Binder design against a Bacillaceae NlpC/P60 domain

The site on this NlpC/P60 domain-containing protein from Bacillaceae posed a problem of mixed chemistry. Built mostly from loops, it set aromatic rings beside hydroxyl groups, lysines and exposed backbone, so a binder had to cover nonpolar surface without stranding the polar groups nearby. All structures and binding effects described here were computed estimates, and confirming them would take experiments.

Target sequence: MKYYQPGSVTTGGGKNPGAGGNSGSKVADVGRQWIGRSTYVFGGGRNTSDIARGVFDCSSFVRWAFEQTGVNVSPMGSVSTETLNKIGTKISPNDMKAGDVIFFDTYKHDGHVGIVIDKNTFIGCQTNKGVSIEDLNNSYWKKVFSGHVRRY

Starting binder, a 73-residue minibinder: MTKEELVEKLKELYPKASKKRIENIVDYAGSPEIALRMAIEVLERGEGFAPLYTPKERKKILKKAKKTLKKWQ

Predicted starting complex, target first:
Amino acid sequence: MKYYQPGSVTTGGGKNPGAGGNSGSKVADVGRQWIGRSTYVFGGGRNTSDIARGVFDCSSFVRWAFEQTGVNVSPMGSVSTETLNKIGTKISPNDMKAGDVIFFDTYKHDGHVGIVIDKNTFIGCQTNKGVSIEDLNNSYWKKVFSGHVRRY
Amino acid sequence: MTKEELVEKLKELYPKASKKRIENIVDYAGSPEIALRMAIEVLERGEGFAPLYTPKERKKILKKAKKTLKKWQ
């Protein structure tokens, strides 16, 4: 069964946007280890067994990444885009930088969340890809980006 | 299942949800199983199109949607 896959880079291993990329932000960089080694599971990544296997969804990946920096942004078992979109300080997209948290109005308001790498890219756990680096100038992400960015 | 067929199936399950809201789910989800799981979540959490339905209607729709999900798995 097939249908159109809008807005996503289609490879299972992901294409690294640049060799040796380092954003200068630990939270933006720590998830690179999961590129090509993770699976998107809706509701996944809310227990240690899932995390050990590289199983996440968008919000659980973000929570995990911040945890690796010593920052607890939400309980593991109950993290959601709704818990993540109520903390930190709103940042204008023009001022966003590596480590900021970026939201998209996908299947619902703030239905997707990722971590900014630079003005053009974010890392997150995407449907049918797992953890991957995404181009904000991609037509899908441009369409669903609401301008909602937060700094924790 | 084609994108159009998935949209039609989800619209049948969620008749008060606009076609545009259904299309947004389908576009994001990338598969019929994930699309249906997200529509179920929206309804269970009272998000998105959920306020269009009474609690009784939500219970009935969720029963049908979860049965459909089992068939797709």
């Amino acid at each position: 069964m097939k249908y159109y896959q809008p807005g996503s880079v289609t490879t299972g291993g992901g294409k690294n946007p640049g060799a040796g990329g380092n954003s200068g932000s630990k939270v933006a960089d720590v998830g690179r280890q999961w590129i090509g080694r993770s699976t998107y599971v809706f509701g996944g990544g809310r227990n240690t067994s899932d995390i050990a296997r590289g199983v996440f969804d968008c919000s659980s990946f973000v929570r995990w990444a911040f945890e690796q920096t010593g920052v607890n942004v939400s309980p593991m078992g109950s993290v959601s885009t709704e818990t993540l979109n109520k903390i930190g300080t709103k940042i204008s997209p023009n001022d966003m930088k590596a480590g900021d948290v970026i939201f998209f109005d996908t299947y619902k308001h703030d239905g997707h969340v990722g971590i900014v790498i630079d003005k053009n890219t974010f890392i997150g756990c995407q449907t049918n890809k797992g953890v991957s680096i995404e181009d904000l100038n991609n037509s899908y992400w441009k369409k669903v980006f609401s301008g909602h960015v937060r700094r924790y | 299942m084609t994108k159009e067929e998935l949209v039609e199936k989800l619209k049948e399950l969620y008749p008060k949800a606009s076609k545009k809201r259904i299309e947004n789910i389908v576009d994001y989800a990338g598969s019929p199983e994930i699309a249906l799981r997200m529509a179920i979540e929206v309804l269970e959490r009272g998000e998105g199109f959920a306020p269009l339905y009474t609690p009784k209607e939500r219970k009935k729709i969720l029963k049908k949607a979860k049965k459909t999900l089992k068939k797709w798995q």

In the starting model, the binder's second helix placed I25 and Y28 against target Y107. Its third helix ran past target Y40, F42, Y107 and K108, and the loop between these helices approached target T127 and N128. Each variant was made from the working design, the best one up to that point, and compared with it.

1. With Y to F at position 28 and G to S at position 30, the binder was predicted to bind much less tightly. Binder Y28 had hydrogen-bonded to target H112 while lying among T106, Y107 and T127, and the backbone of binder G30 had bonded to target N128. The variant could not be placed reliably, leaving no new contacts to explain the loss or assign it to either swap.

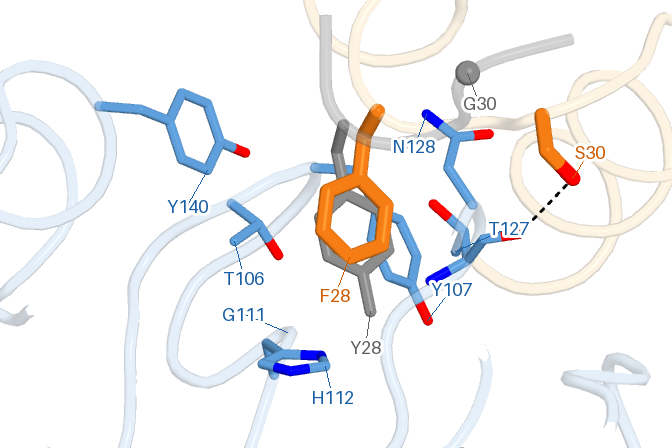
Y to F at position 28 and G to S at position 30 near target Y107, H112, T127 and N128, with old side chains gray, new ones orange and target residues blue. These views use one predicted model apiece and draw its polar contacts as dashes; only those that persist from model to model count as bonds in the text.

2. The next variant combined A to N at position 29 with E to Q at position 41. Its predicted affinity was sharply lowered. Binder A29, in the loop, had only grazed target T127 and N128, whereas E41, in the third helix, had touched target F42, hydrogen-bonded to Y107 and formed a salt bridge with K108. No dependable binding arrangement emerged, and either swap could have been responsible.

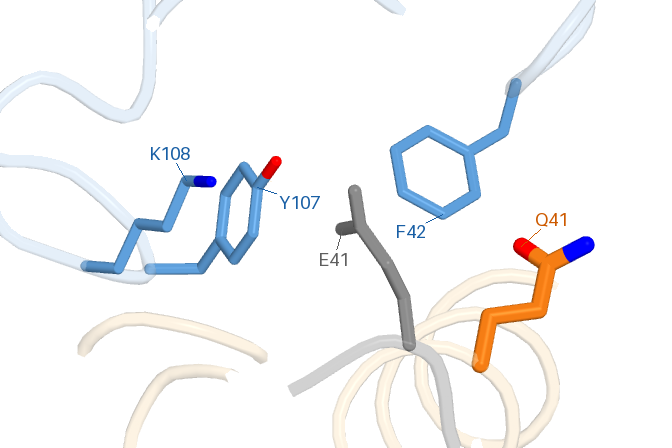
E to Q at position 41, with target F42, Y107 and K108.

3. The variant with L to V at position 6 and Y to F at position 28 was a better predicted binder, and it became the working design. The binder shifted on the target. Its F28 gave up the hydrogen bond to target H112 but kept the surrounding contacts and the backbone bond to T127, and also reached Y140. In the first helix, binder V6 met target Y4, where L6 had made no lasting contact. Binder V26 also engaged target Y4, and binder M1 paired backbones with target Q5. The gain plausibly came from this wider footprint, though the two swaps were not separated here.

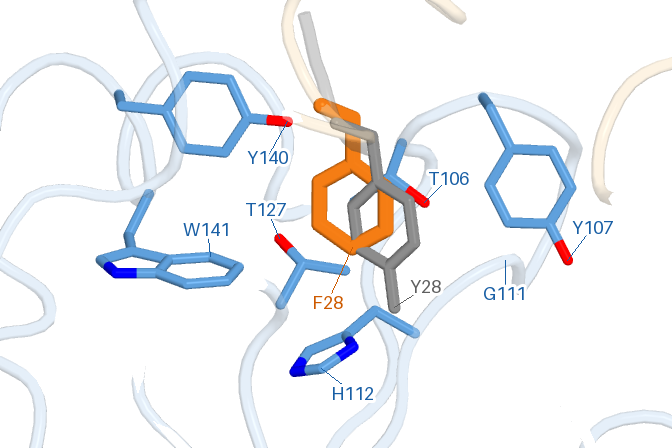
Y to F at position 28, with target T106, Y107, H112, T127, Y140 and W141.

4. The computed verdict on F to E at position 28 with E to Y at position 41 was greatly reduced binding. The first swap put a carboxylate where a ring had lain between target Y107, H112 and Y140, and the second removed the binder's charge opposite target K108. Both were plausible liabilities, but the model offered no trustworthy complex in which to distinguish them.

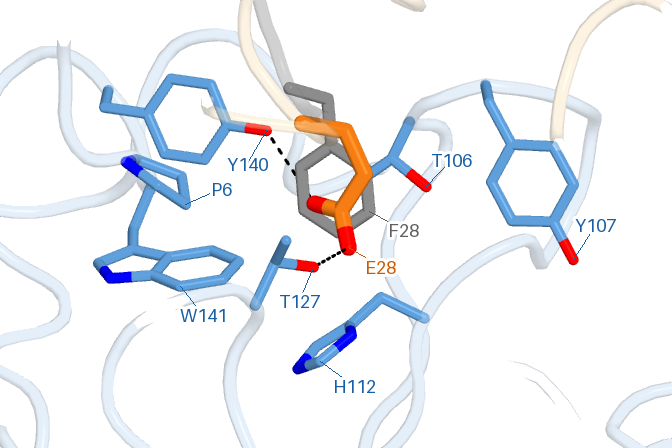
F to E at position 28, with target Y107, H112, T127 and Y140.

5. Together, V to I at position 26 and E to Y at position 41 strongly disfavored binding in the prediction. Binder Y41 still touched target F42 but reproduced neither polar interaction with Y107 and K108. In the second helix, I26 lost the hold that V26 had had on target Y4, and the contacts of binder M1 and K3 with the target's N-terminal stretch also went. Two separate patches had thus been disturbed at once.

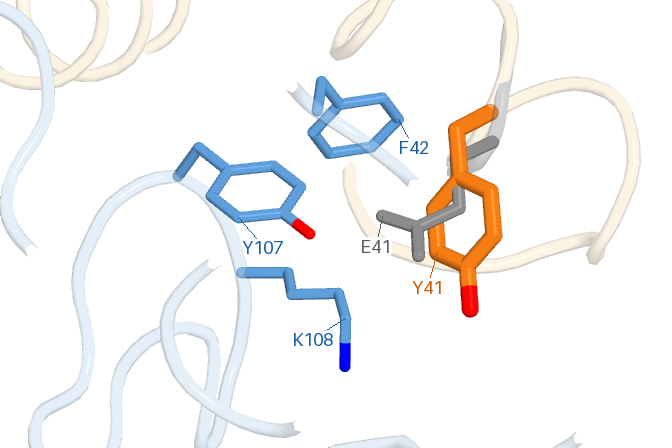
E to Y at position 41, with target F42, Y107 and K108.

6. For E to L at position 41 alone, predicted affinity fell steeply. Leucine preserved the contact with target F42, but it could neither hydrogen-bond to Y107 nor pair with K108. This single swap suggested that covering the ring was insufficient and that the position needed a polar tip.

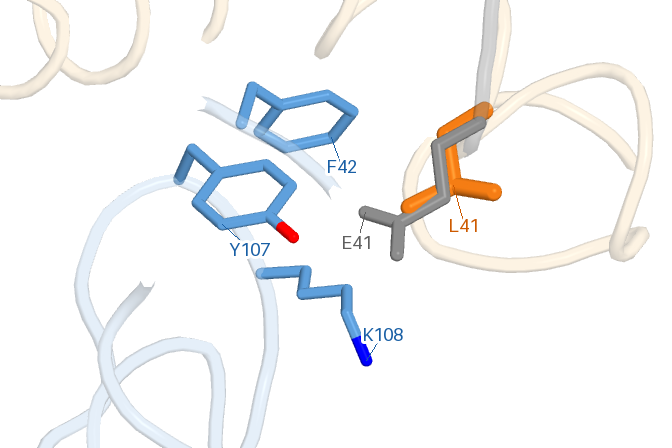
E to L at position 41, with target F42, Y107 and K108.

7. With R to Y at position 45, the binder appeared in the model to bind far less tightly. R45, in the third helix, had sat close to the like charge of target K108, but tyrosine found no lasting partner there. The binder shifted, and its E47 lost a salt bridge with target K108. Any relief from repulsion was apparently outweighed, perhaps because the arginine had helped position the neighboring loop.

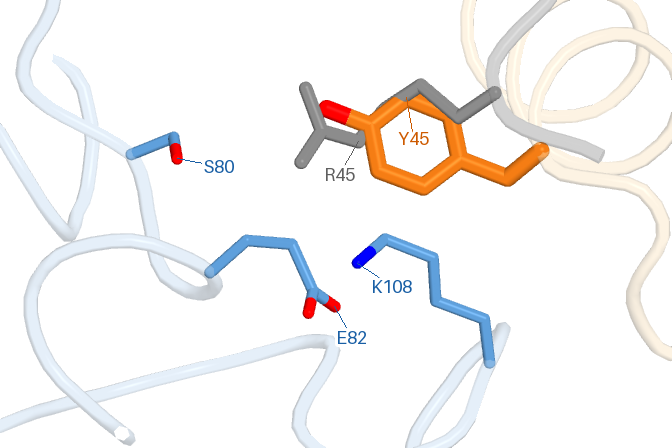
R to Y at position 45, with target S80, E82 and K108.

8. The following swap was V to T at position 42. Computed affinity was lowered by a wide margin. Binder V42, in the third helix, had rested against target Y107 and K108, while threonine only brushed Y107. More distant contacts with target Y4 and Q5 disappeared too. Since the two side chains are similar in size, trading a methyl for a hydroxyl was the likely cost.

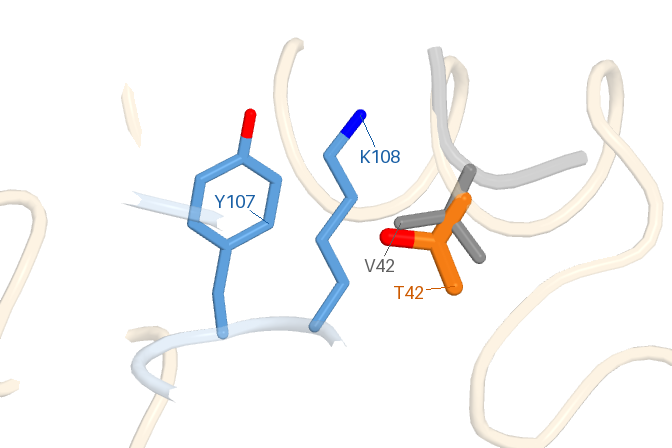
V to T at position 42, with target Y107 and K108.

9. The variant carrying R to V at position 37 and Q to E at position 73 was a much worse predicted binder. Position 37, in the binder's third helix, touched target F42 both before and after, and the terminal position 73 had no persistent contact in either form. The contacts did not explain the result, although valine is a poor helix former and both swaps made the binder more negative.

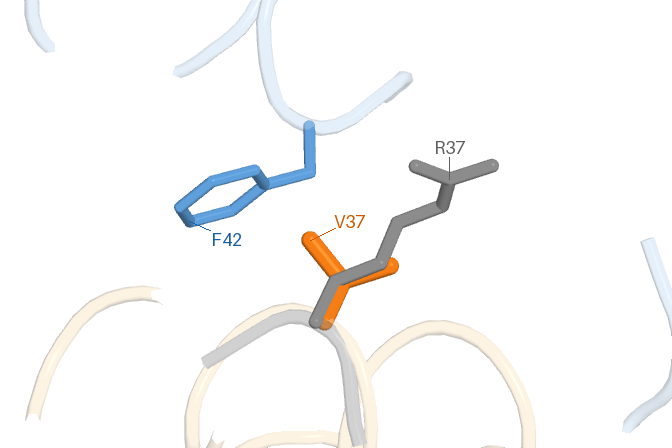
R to V at position 37, with target F42.

10. The modelled verdict on E to L at position 4 with I to Y at position 25 was reduced binding. Binder Y25 kept the contact with target Y107 and added a hydrogen bond to its backbone, while binder L4 lost a faint contact with target S8. Binder V26 and G30 picked up target Y3, but binder M1, K3 and V6 let go of target Q5 and Y4. The new bonds seemingly failed to repay that rearrangement.

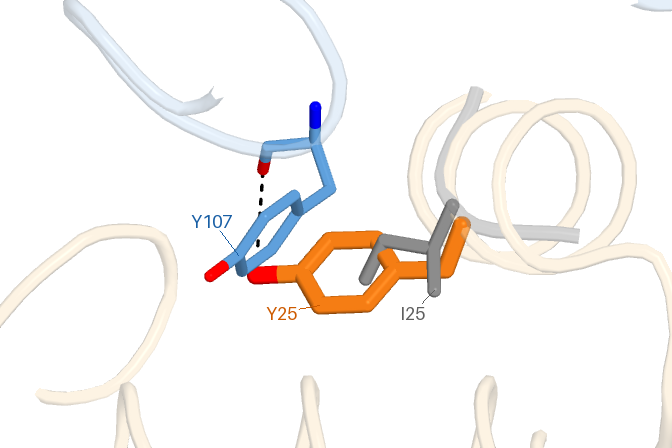
I to Y at position 25, with target Y107.

11. On its own, F to K at position 28 heavily disfavored predicted binding. No credible placement was found for the variant. A flexible, charged lysine was presumably a poor substitute for a flat ring enclosed by target T106, Y107, H112, T127 and Y140, where it would have had to shed water.

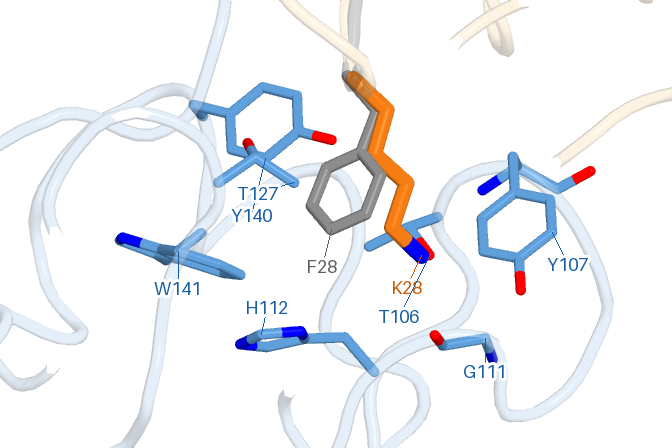
F to K at position 28, laid onto the earlier design's pose, with target Y107, H112, T127 and Y140.

12. For S to M at position 31 with E to Q at position 41, predicted affinity stayed about level, and the working design was retained. In the loop, binder M31 exchanged serine's hydrogen bonds to target K2 and Y4 for contact along target M1, K2 and Y3. Binder Q41 still touched target F42 and hydrogen-bonded to both Y107 and K108. A neutral polar group therefore seemed tolerable at 41, unless the methionine masked a cost. This cast some suspicion on the position 29 swap in variant 2.

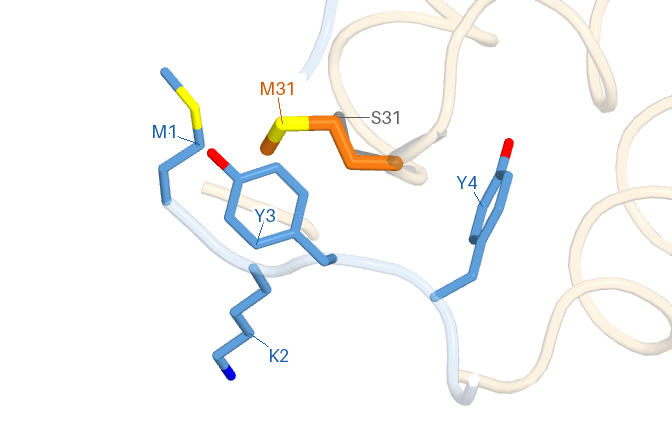
S to M at position 31, with target M1, K2, Y3 and Y4.

13. With F to D at position 28, the binder was expected to bind much less tightly. Once again the complex could not be modelled with confidence. Aspartate is short and strongly hydrated, and probably could not fill the space between target Y107 and Y140. Charges of both signs had now fared badly here as single swaps.

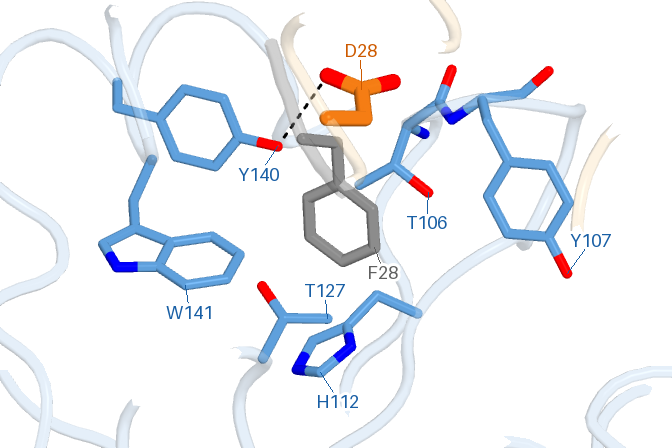
F to D at position 28, with target Y107, H112, T127 and Y140.

14. Next came G to K at position 30 with M to Y at position 38. Predicted affinity was greatly lowered. The binder settled in a different orientation, with K30 just reaching target E82, whereas G30 had skimmed target K2, Y3, Y4 and N128. In the third helix, binder Y38 touched target F42 and Y107 as methionine had. Added bulk at either position might have forced the move.

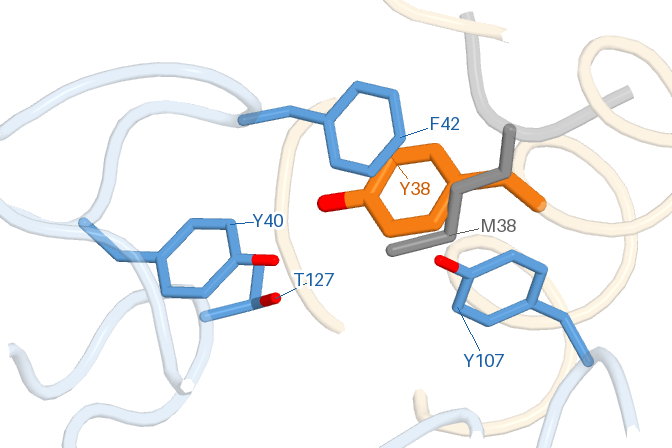
M to Y at position 38, with target Y40, F42, Y107 and T127.

15. The variant with F to Y at position 28 and G to S at position 30 was a worse predicted binder. Binder Y28 recovered the hydrogen bond to target H112 but no longer reached Y140. Binder S30 bonded to the backbone of target T127 and lay against T127 and N128. Meanwhile binder M1, K3 and V6 lost target Q5 and Y4, so local hydrogen bonds again came with a loss of contact elsewhere.

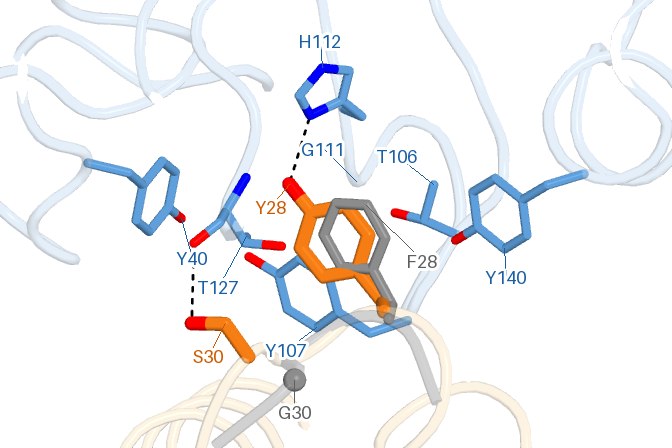
F to Y at position 28 and G to S at position 30, with target Y107, H112, T127 and Y140.

16. The computed verdict on G to S at position 30 alone was improved binding, and the swap entered the working design. Where glycine had made only glancing contacts, serine hydrogen-bonded to the backbone of target T127 and nestled against T127 and N128. Binder I34 also reached target T127. These gains apparently outweighed the lost links from binder S31 to target Y4 and from binder V42 to target K108. This design differed from variant 15 only at position 28, indicating that F suited it better than Y in this setting. It differed from variant 1 only at position 6, suggesting that the F28 and S30 pairing depended on V6.

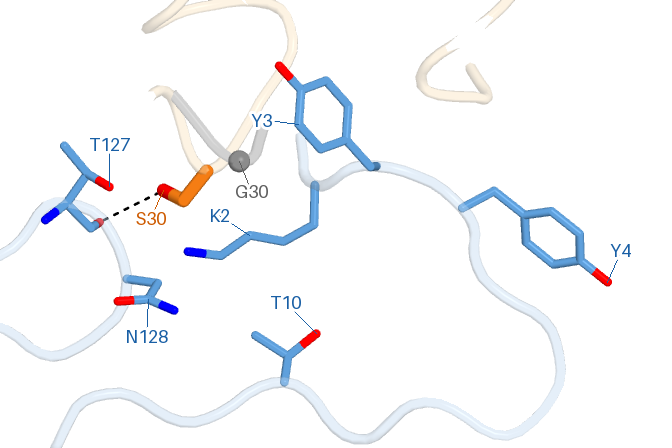
G to S at position 30, with target Y3, Y4, T127 and N128.

17. In the second helix, R to K at position 21 with D to E at position 27 favored predicted binding, and both were carried forward. Binder position 21 stayed clear of the target. Binder D27 had lacked a regular partner, but E27, longer by one methylene, lay against target Y140 and formed a salt bridge with K143. That extra reach was the likelier explanation, though it was not tested alone.

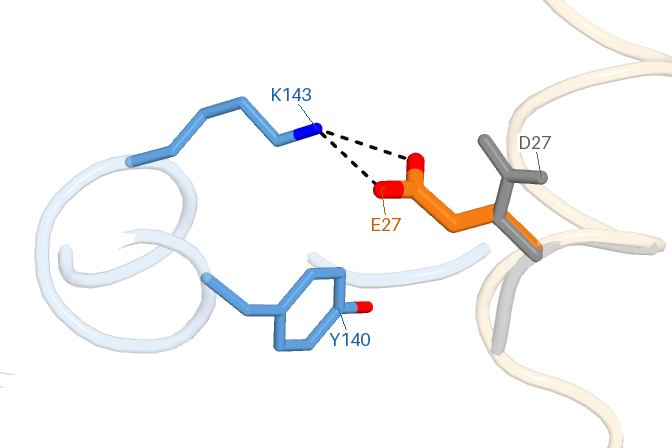
D to E at position 27, with target Y140 and K143.

18. For I to L at position 25 with F to E at position 28, predicted affinity fell sharply. Both original binder residues had leaned on target Y107, and the variant yielded no convincing complex. The result matched those of the other charged swaps at 28, so it said little about leucine at 25.

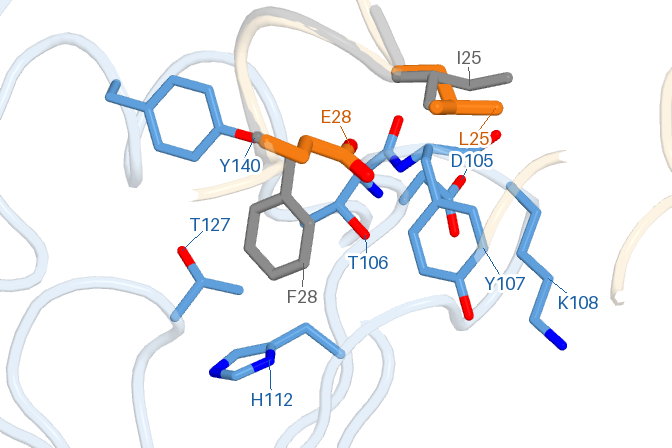
F to E at position 28 and I to L at position 25, laid onto the earlier design's pose, with target Y107, H112, T127 and Y140.

19. With M to L at position 1 and A to T at position 29, the binder was predicted to bind far less tightly. Binder M1 had paired backbones with target Q5, and binder A29 had lightly contacted target Y4 and T127. The variant's position on the target was unresolved. Both larger replacements for A29 had now accompanied large losses, hinting at limited room, but neither had been isolated.

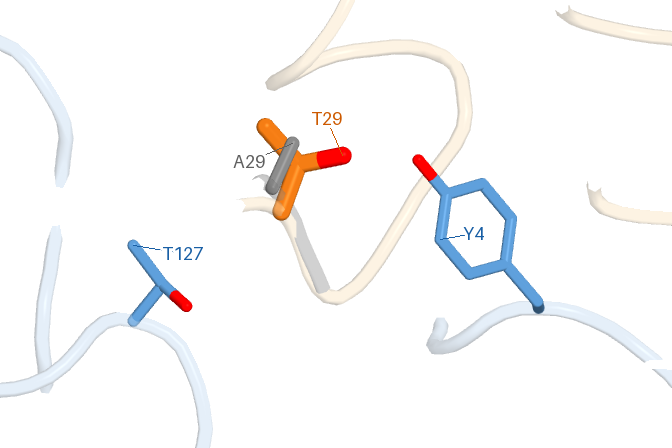
A to T at position 29, laid onto the earlier design's pose, with target Y4 and T127.

The best design overall was variant 17, which had a confidently modelled interface and far better predicted binding than the start. It carried L to V at position 6, R to K at position 21, D to E at position 27, Y to F at position 28 and G to S at position 30.

Final binder sequence: MTKEEVVEKLKELYPKASKKKIENIVEFASSPEIALRMAIEVLERGEGFAPLYTPKERKKILKKAKKTLKKWQ

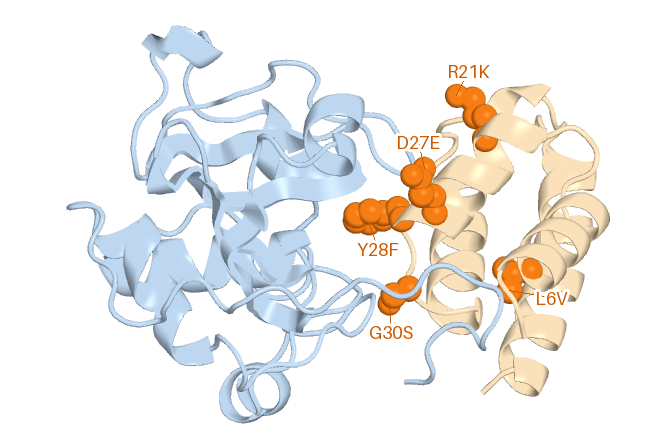
The whole final complex, with the target pale blue, the binder pale orange and side chains that differ from the start as orange spheres.

At the center of this site, the predictions favored an uncharged ring at binder position 28, preferably F, among target T106, Y107, H112, T127 and Y140. Nonpolar binder residues I25, M38 and V42 flanked target Y107. Position 41 called for a side chain able to hydrogen-bond to target Y107 and K108, with E retained and Q apparently tolerated. At the edges, the models favored a small hydrogen-bonding S30 on the binder against target T127 and, less certainly, E27 opposite target K143. Binder M1, K3, V6 and V26 held target Y4 and Q5, and several variants with weaker predicted binding had lost that patch.

The predictions argued against a charge at binder position 28, L or Y at 41, T at 42 and Y at 45, even though R45 sat near a like charge. Paired swaps also suggested caution about enlarging A29 or adding bulk at 30 or 38. Overall, they favored modest changes that added a contact while keeping the wider footprint in place.